Engineer: The target is a thiol peroxidase from Bacteroidota: MNKKNKHQLLCTTLVLAASCFSITNGAFAQGKTAVNQSTKANKTAHMEETNGTTITLGGNTIHTVGKLPAVGTQVKDFTLTAVDLKEKTFSDYKGKYVIMNIFPSVNTGICSKSVRKFNEEAASLKNTTVLCISKDLPFAQKEFCGAQGIDHVVMLSDFRNDFGNTYGVQIKDGPMKGLLSRAVIVVDPEGKIVYEQQVPEIGQEPDYTAAKAAIK

The starting nanobody, numbered sequentially along its chain, is: EVQLVESGGGVVQPGGSLRLSCAASGFFDDLTLVYWYRQAAGIERELIASIFFDGNAQYADSVKGRFTISRDNSENTMYLQMNSLRAEDTGLYYCVKRDILDILSVDPEGIKHWGQGTLVTVSS

Co-folded model of the target and the binder:
């Protein structure tokens, strides 16, 4: 596999994902009336209307559909699709630490780096499973893993599931609407969330050290 | 390599208006994000306005309601209409395009194709 083919694959995937360019936000639905009457109190009430997380794409503001589940709470159940097209739930990984590495697509530089980085780290982690979660089709995930020698992490797809909405990580607006934002969640063997990071700029790497430190 | 030429800067009184233009030598495509930055003396460039290919525009709080970004894809030109100008708007103004794939690359800077800029001076 050569660099030219990787660049072509990355461009093709992002172009397809960008086909969902419709931007909807609460400011369009509600902001005009409240803004005209806005005081400090009204401004606070309008921030609650977005109910997602504010993040950036190359410094430009975009939003997620919701917020990550709080540290200290039990993991929300999920269904995701593995590379063999079988569905997986959280119970398939119960009894281990679980790192959920969430990102837009394996076909982009930072996303593929995060998968490779966690793949390297996973070999030294005790009683830990790493789930790499995106909206990529399982076929693309399988091809990526074969091409990159990825064999220590589990690739899971949300292409036909609802993980992005349940965990509040799906992008709500902008050119990457519909893809998952960049986030890391660490869950202990009893199912309690012990670490989370919503990465504030999608082009920024997650904090690998903090995620690893959450494992005991 | 895309060349960007900013124009329309000049000296204006507080409360005045200017319209900046940005002509690109390359083709704007669907993945292109289009930005205006400004740089006051001794300060790093700050993002002040951006527009997605679908027309959704975003603004820094310091210029919201006073500045309007637009693009004309048929002329490969981007505009920044600046109204109600203030002394703190003085600076060198740059237009920039960025590909989404570059933003998602391992290069965190991601911004390419800086021009020379156009100087805006709001008289004190």
């Amino acid at each position: 596999m050569n660099k030219k083919n990787k660049h072509q694959l990355l461009c093709t995937t992002l172009v397809l994902a960008a086909s969902c360019f419709s931007i909807t936000n609460g400011a369009f639905a509600q902001g005009k009336t409240a803004v005209n009457q806005s005081t400090k109190a009204n401004k606070t009430a309008h921030m609650e209307e977005t109910n997602g997380t504010t993040i950036t794409l190359g410094g430009n503001t975009i939003h997620t559909v919701g917020k990550l589940p709080a540290v200290g709470t039990q993991v929300k159940d999920f269904t995701l699709t593995a590379v063999d097209l079988k569905e997986k739930t959280f119970s398939d990984y119960k009894g281990k630490y679980v790192i959920m590495n969430i990102f837009p697509s394996v076909n982009t530089g930072i996303c593929s780096k995060s998968v490779r980085k966690f793949n390297e780290e996973a070999a030294s982690l005790k009683n830990t499973t790493v789930l790499c979660i995106s909206k990529d089709l399982p076929f693309a995930q399988k091809e990526f893993c074969g091409a990159q020698g990825i064999d220590h992490v589990v690739m899971l797809s949300d292409f036909r599931n609802d993980f992005g909405n349940t965990y509040g990580v799906q992008i709500k607006d902008g050119p990457m609407k519909g893809l998952l934002s960049r986030a890391v969640i660490v869950v202990d063997p009893e199912g309690k969330i012990v670490y989370e990071q919503q990465v504030p700029e999608i082009g920024q790497e997650p904090d690998y050290t903090a995620a690893k430190a959450a494992i005991k | 390599e895309v060349q960007l030429v900013e124009s329309g800067g000049g000296v204006v009184q507080p409360g005045g208006s200017l319209r900046l233009s940005c002509a690109a030598s390359g083709f704007f495509d669907d993945l292109t994000l289009v930005y205006w930055y400004r740089q006051a003396a001794g300060i790093e460039r700050e993002l002040i306005a951006s527009i997605f290919f679908d027309g959704n525009a975003q603004y820094a709080d310091s210029v919201k309601g006073r500045f309007t970004i637009s693009r004309d894809n048929s002329e490969n030109t981007m505009y920044l209409q600046m109204n109600s100008l203030r002394a703190e708007d003085t600076g060198l103004y740059y237009c920039v395009k960025r590909d989404i794939l570059d933003i998602l690359s391992v290069d965190p800077e991601g911004i390419k194709h800086w021009g020379q800029g156009t100087l805006v001076t709001v008289s004190s």

Analyst: Every structure and change in binding described here is predicted, not measured.

Engineer: Is the Y35→H/F53→L/D54→I variant predicted to bind less well than the starting design?

Analyst: No, comparable binding is predicted, so the start remains the incumbent. Binder Y35 hydrogen-bonds to the target's G58 backbone and rests against N60, whereas histidine only grazes G58. In a shifted pose, binder I54 takes over from F53 against target P175, and binder L33 meets target G58 and N60, which may compensate.

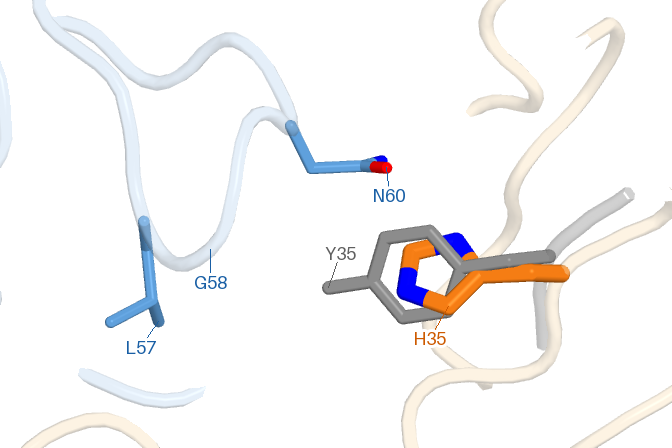
Y35→H near target L57, G58 and N60, with the old side chain gray, the new orange and target residues blue. Only one of the repeated predictions is pictured each time, with dashes for its possible hydrogen bonds; a bond that most other predictions lack is treated as absent in the text.

Engineer: What does F53→S/D54→E do to the strength of the complex?

Analyst: It is predicted to strengthen it, and this variant becomes the incumbent. In the binder's CDR2 loop, serine gives up F53's contact with target P175, while the longer glutamate just reaches target G174 and P175, where aspartate has no stable contact. The pose moves, but these contacts don't explain the gain.

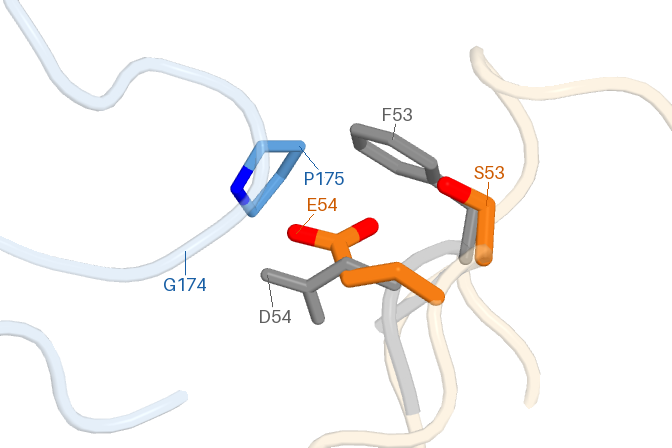
F53→S/D54→E near target G174 and P175, with the old binder laid onto the new pose.

Engineer: Would you expect L33→V/I103→N to help this binder engage the target?

Analyst: No, I expect it to hinder engagement greatly. In the incumbent, L33 lies against target L57 and I103 against target G58, but the variant cannot be placed reliably. Shortening one hydrophobic side chain and making the other polar may remove support for that target loop.

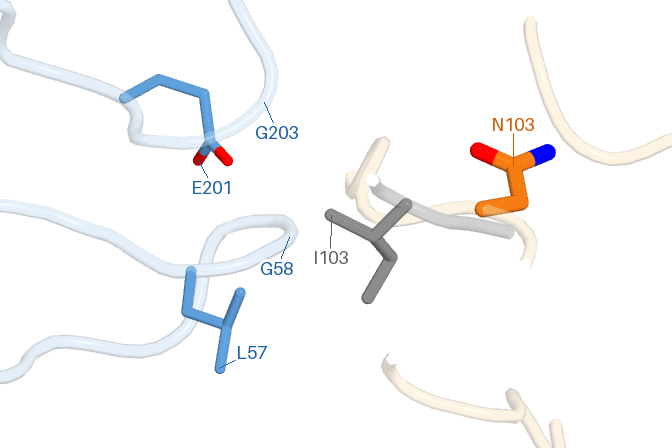
I103→N near target L57, G58, E201 and G203, with the variant laid onto the earlier pose.

Engineer: Can I order D30→I/R98→H without worrying about losing binding?

Analyst: Predicted binding holds steady, so the incumbent stays. Binder D30 only brushes target P175, as binder R98 does target G58. Neither replacement keeps a stable contact as the pose shifts, which suggests those light touches contribute little.

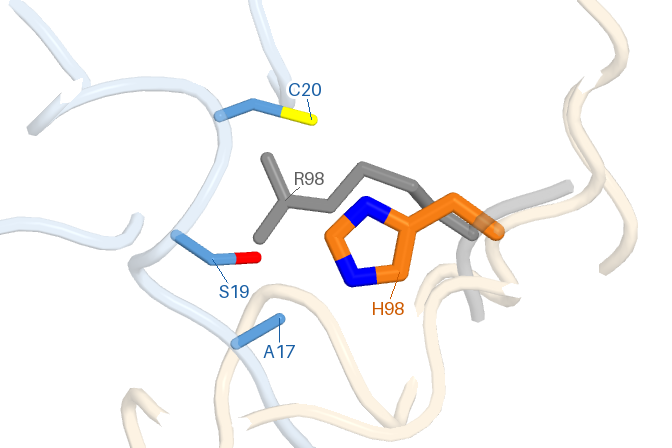
R98→H with target A17, S19 and C20, the old binder superposed on the new pose.

Engineer: Classify Y35→R/S105→T/V106→Y as affinity-enhancing, affinity-reducing or neutral.

Analyst: Affinity-reducing, by prediction. Arginine keeps Y35's hydrogen bonds to target G58 and N60 but not its packing against N60. Threonine, like S105, skims target G109 and I110, while tyrosine loses V106's contacts with target G109 and K113. Lost packing in an altered pose may be the cost, though no single replacement can be blamed.

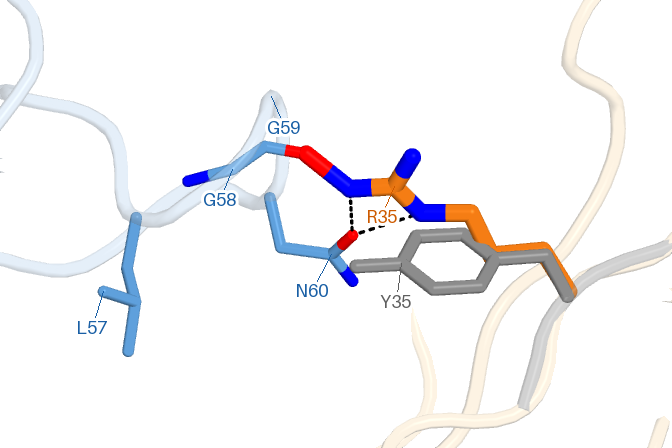
Y35→R near target L57, G58, G59 and N60, with the old binder laid onto the new pose.

Engineer: Tell me whether I103→L leaves predicted binding better or worse than the incumbent's.

Analyst: Worse, as modelled. Both side chains sit against target G58, but the pose changes and binder L33 parts from target L57. Isoleucine branches closer to the backbone than leucine, so shape at this CDR3 position may matter beyond hydrophobicity.

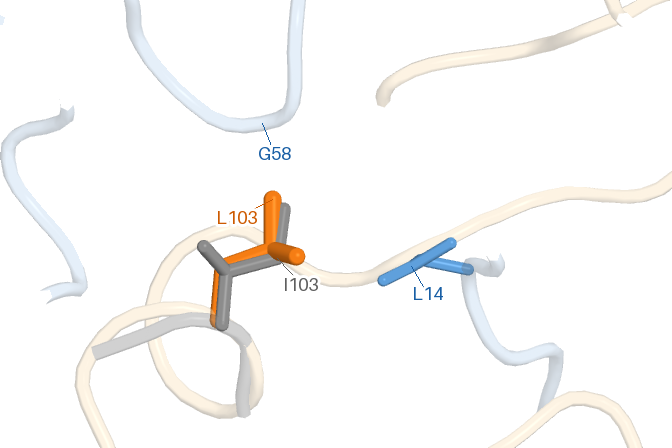
I103→L with target L14 and G58, the old binder superposed on the new pose.

Engineer: Is the F52→L/N56→Q/Q58→D variant expected to bind less well than the incumbent?

Analyst: No, better binding is predicted, and all three replacements are carried forward. In a shifted pose, leucine keeps F52's contacts with target N60 and P175 but drops I62 and G174. Binder N56 only grazes target G174, whereas the longer glutamine hydrogen-bonds to the target's T61 backbone. Aspartate retains Q58's packing and backbone bond there and adds a bond to the T61 side chain. That richer polar network plausibly explains the gain.

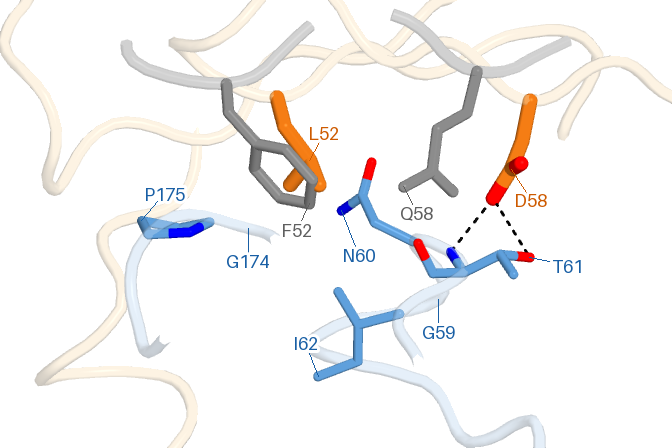
F52→L/Q58→D near target G59, N60, T61, I62, G174 and P175.

Engineer: What does D30→G do to the strength of the complex?

Analyst: It strengthens the modelled complex, giving a new incumbent. Aspartate and glycine at this CDR1 position both make only glancing contact with target P175, so contacts offer no explanation. The pose shifts, and glycine's flexibility may let the loop settle differently.

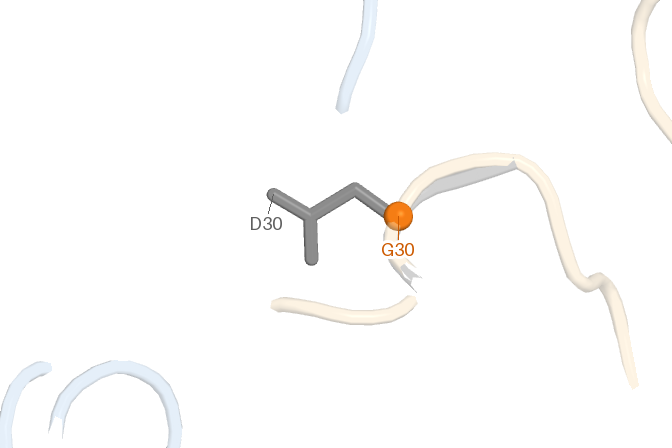
D30→G with the old binder laid onto the new pose and no target residue close enough to draw.

Engineer: Would you expect L52→K to help the binder engage the target?

Analyst: No, weaker engagement is expected. Lysine keeps leucine's contacts with target N60 and P175, adds I62 and G174, and bonds to the T61 backbone. However, binder E54 loses its packing against target G174, and binder Q56 its hydrogen bond to target D173. A positive charge here may disturb its neighbours more than its own contacts repay.

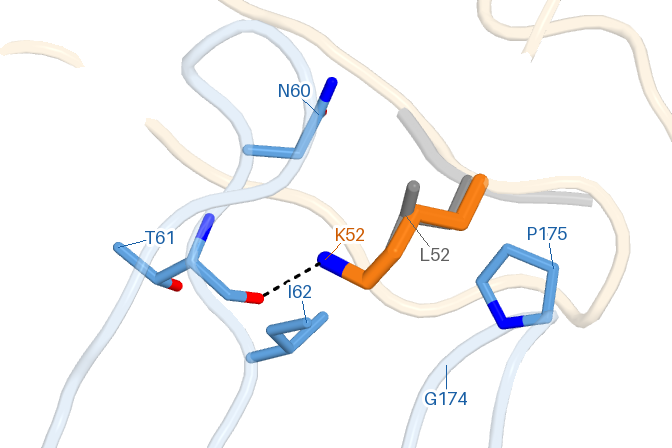
L52→K near target N60, T61, I62, G174 and P175.

Engineer: Can I order S50→R without risking binding?

Analyst: No, predicted binding drops sharply. Serine makes one hydrogen bond, to target N60. Arginine also bonds to N60, leans against it and bonds to the target's G59 backbone, but the pose moves. Binder E54 leaves target G174, Q56 loses its bond to target D173, and D58 its bond to the target's T61 backbone. The bulk probably displaces the rest of CDR2.

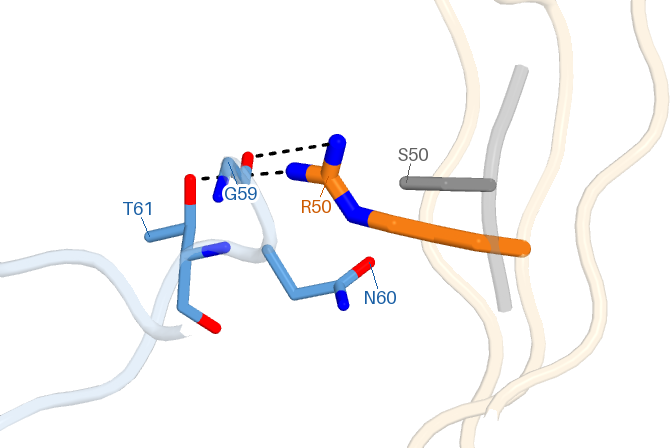
S50→R near target G59, N60 and T61.

Engineer: Is D29→F/V106→P affinity-enhancing, affinity-reducing or neutral?

Analyst: Strongly affinity-reducing, as computed. Binder position 29 has no stable contact either way. Proline settles against target G109, where valine only skims G109, I110 and K113. Elsewhere, binder Y35 loses its bond to target N60, and binder I100 trades target L57 for M176. Proline may constrain CDR3 unfavorably, but the phenylalanine could also contribute.

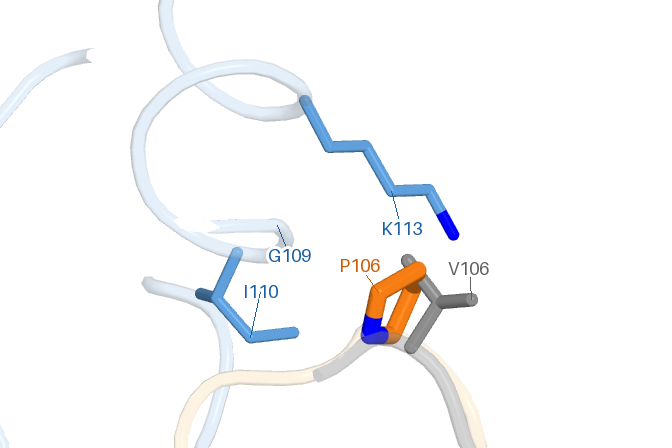
V106→P near target G109, I110 and K113.

Engineer: Does L104→H leave predicted binding better or worse?

Analyst: Far worse, as modelled. Leucine nestles against target T108, M176 and I202, while its backbone hydrogen-bonds to those of target G109 and I110. Histidine holds none of these contacts, and the binder shifts. A polar ring seems poorly suited to this largely hydrophobic spot.

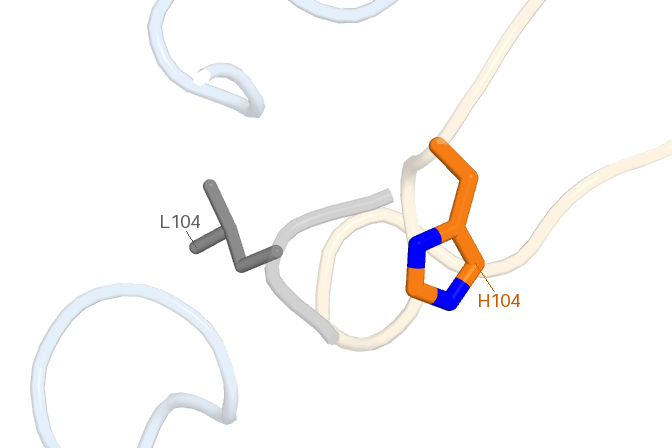
L104→H with the old binder laid onto the new pose and no target residue near enough to show.

Engineer: Would the E54→Y/I103→T/V106→H variant be expected to bind less well than the incumbent?

Analyst: Yes, much weaker binding is predicted. Tyrosine adds target P175 to E54's contact with G174, threonine meets target L57 instead of G58, and histidine keeps only valine's light touch on target I110. Binder D58 also stops packing against target T61. Losing isoleucine fits the earlier setbacks at 103, but this variant doesn't isolate it.

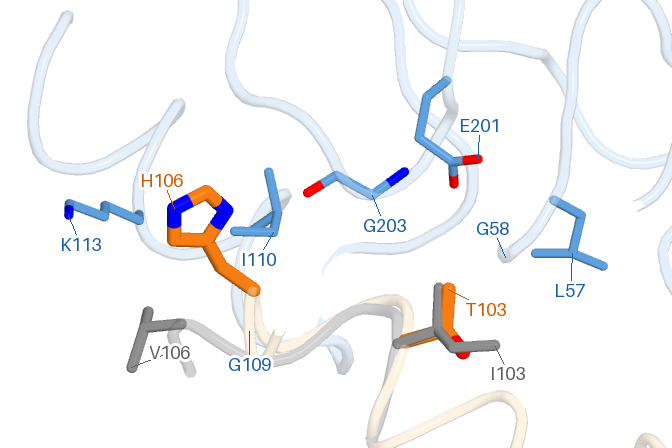
I103→T/V106→H near target L57, G58, G109, I110, K113, E201 and G203.

Engineer: What does L52→F/E54→D do to the strength of the complex?

Analyst: Nothing notable is predicted, so the incumbent stays. Phenylalanine adds target L57, I62 and G174 to leucine's contacts, while the shorter aspartate only brushes G174 and P175. Binder Y35 and S50 lose their hydrogen bonds to target N60, perhaps cancelling the extra packing.

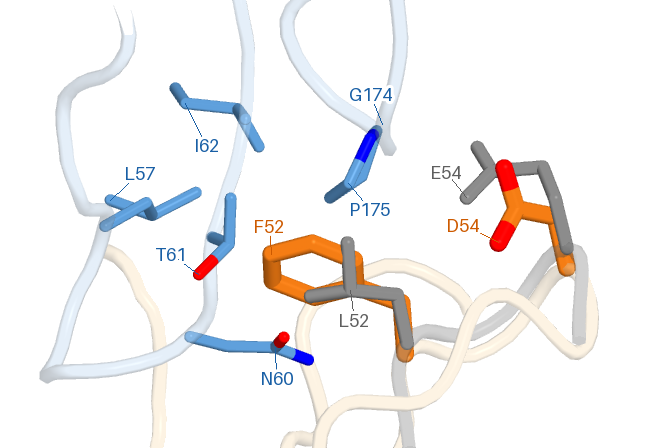
L52→F/E54→D near target L57, N60, T61, I62, G174 and P175.

Engineer: Would you expect I103→Y to help engagement?

Analyst: No, I expect it to hinder engagement. Tyrosine keeps isoleucine's contact with target G58, reaches G203, and hydrogen-bonds to both backbones and to target E201. Yet binder I100 loses target L57. The new bonds may not repay that loss and the cost of stripping water from polar groups.

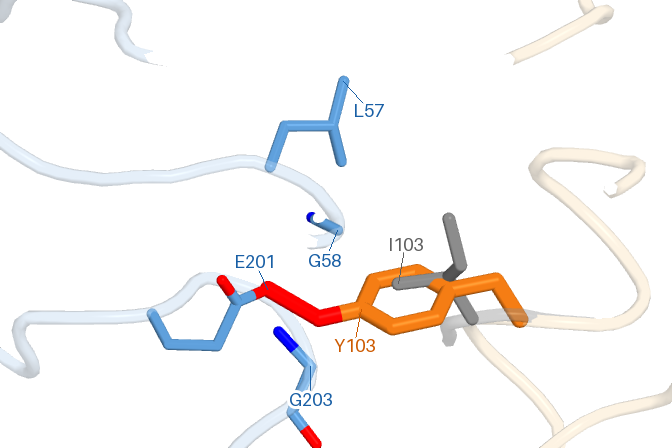
I103→Y near target L57, G58, E201 and G203.

Engineer: Which design comes out best overall?

Analyst: The one carrying D30→G/F52→L/F53→S/D54→E/N56→Q/Q58→D. It is predicted to bind far better than the start, with moderate confidence in its interface. Its sequence is: EVQLVESGGGVVQPGGSLRLSCAASGFFDGLTLVYWYRQAAGIERELIASILSEGQADYADSVKGRFTISRDNSENTMYLQMNSLRAEDTGLYYCVKRDILDILSVDPEGIKHWGQGTLVTVSS

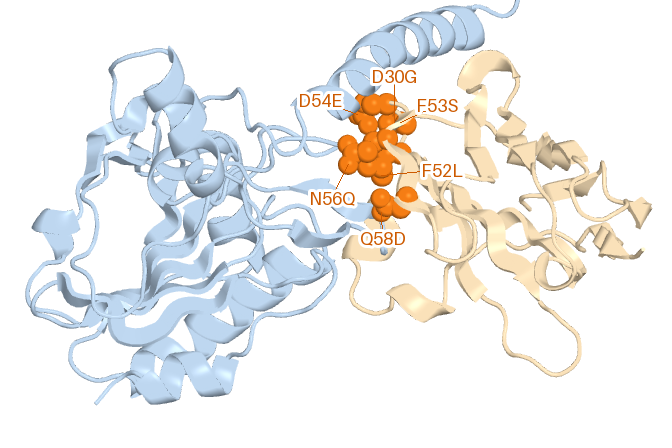
The whole final complex, with the target pale blue, the binder pale orange and side chains that differ from the start as orange spheres.

Engineer: What does this target want from a binder?

Analyst: The predictions favor aliphatic side chains in CDR3: L104 against target T108, M176 and I202, I103 against target G58, and I100, never itself varied, against target L57 and P175. They also favor hydrogen-bonding partners for the target's stretch from G58 to T61, supplied by binder Y35, a small S50, Q56 and D58, with Q56 also reaching target D173. Binder position 52 suits a hydrophobic residue, leucine or apparently phenylalanine. Glycine at 30 and the S53/E54 pair are favored for less clear reasons.

The predictions argue against arginine at binder position 50, lysine at 52 and histidine at 104. Every variant replacing I103 or V106 also fares worse, although V106 never changes alone. Above all, they disfavor side chains that gain contacts of their own while stripping them from their neighbours.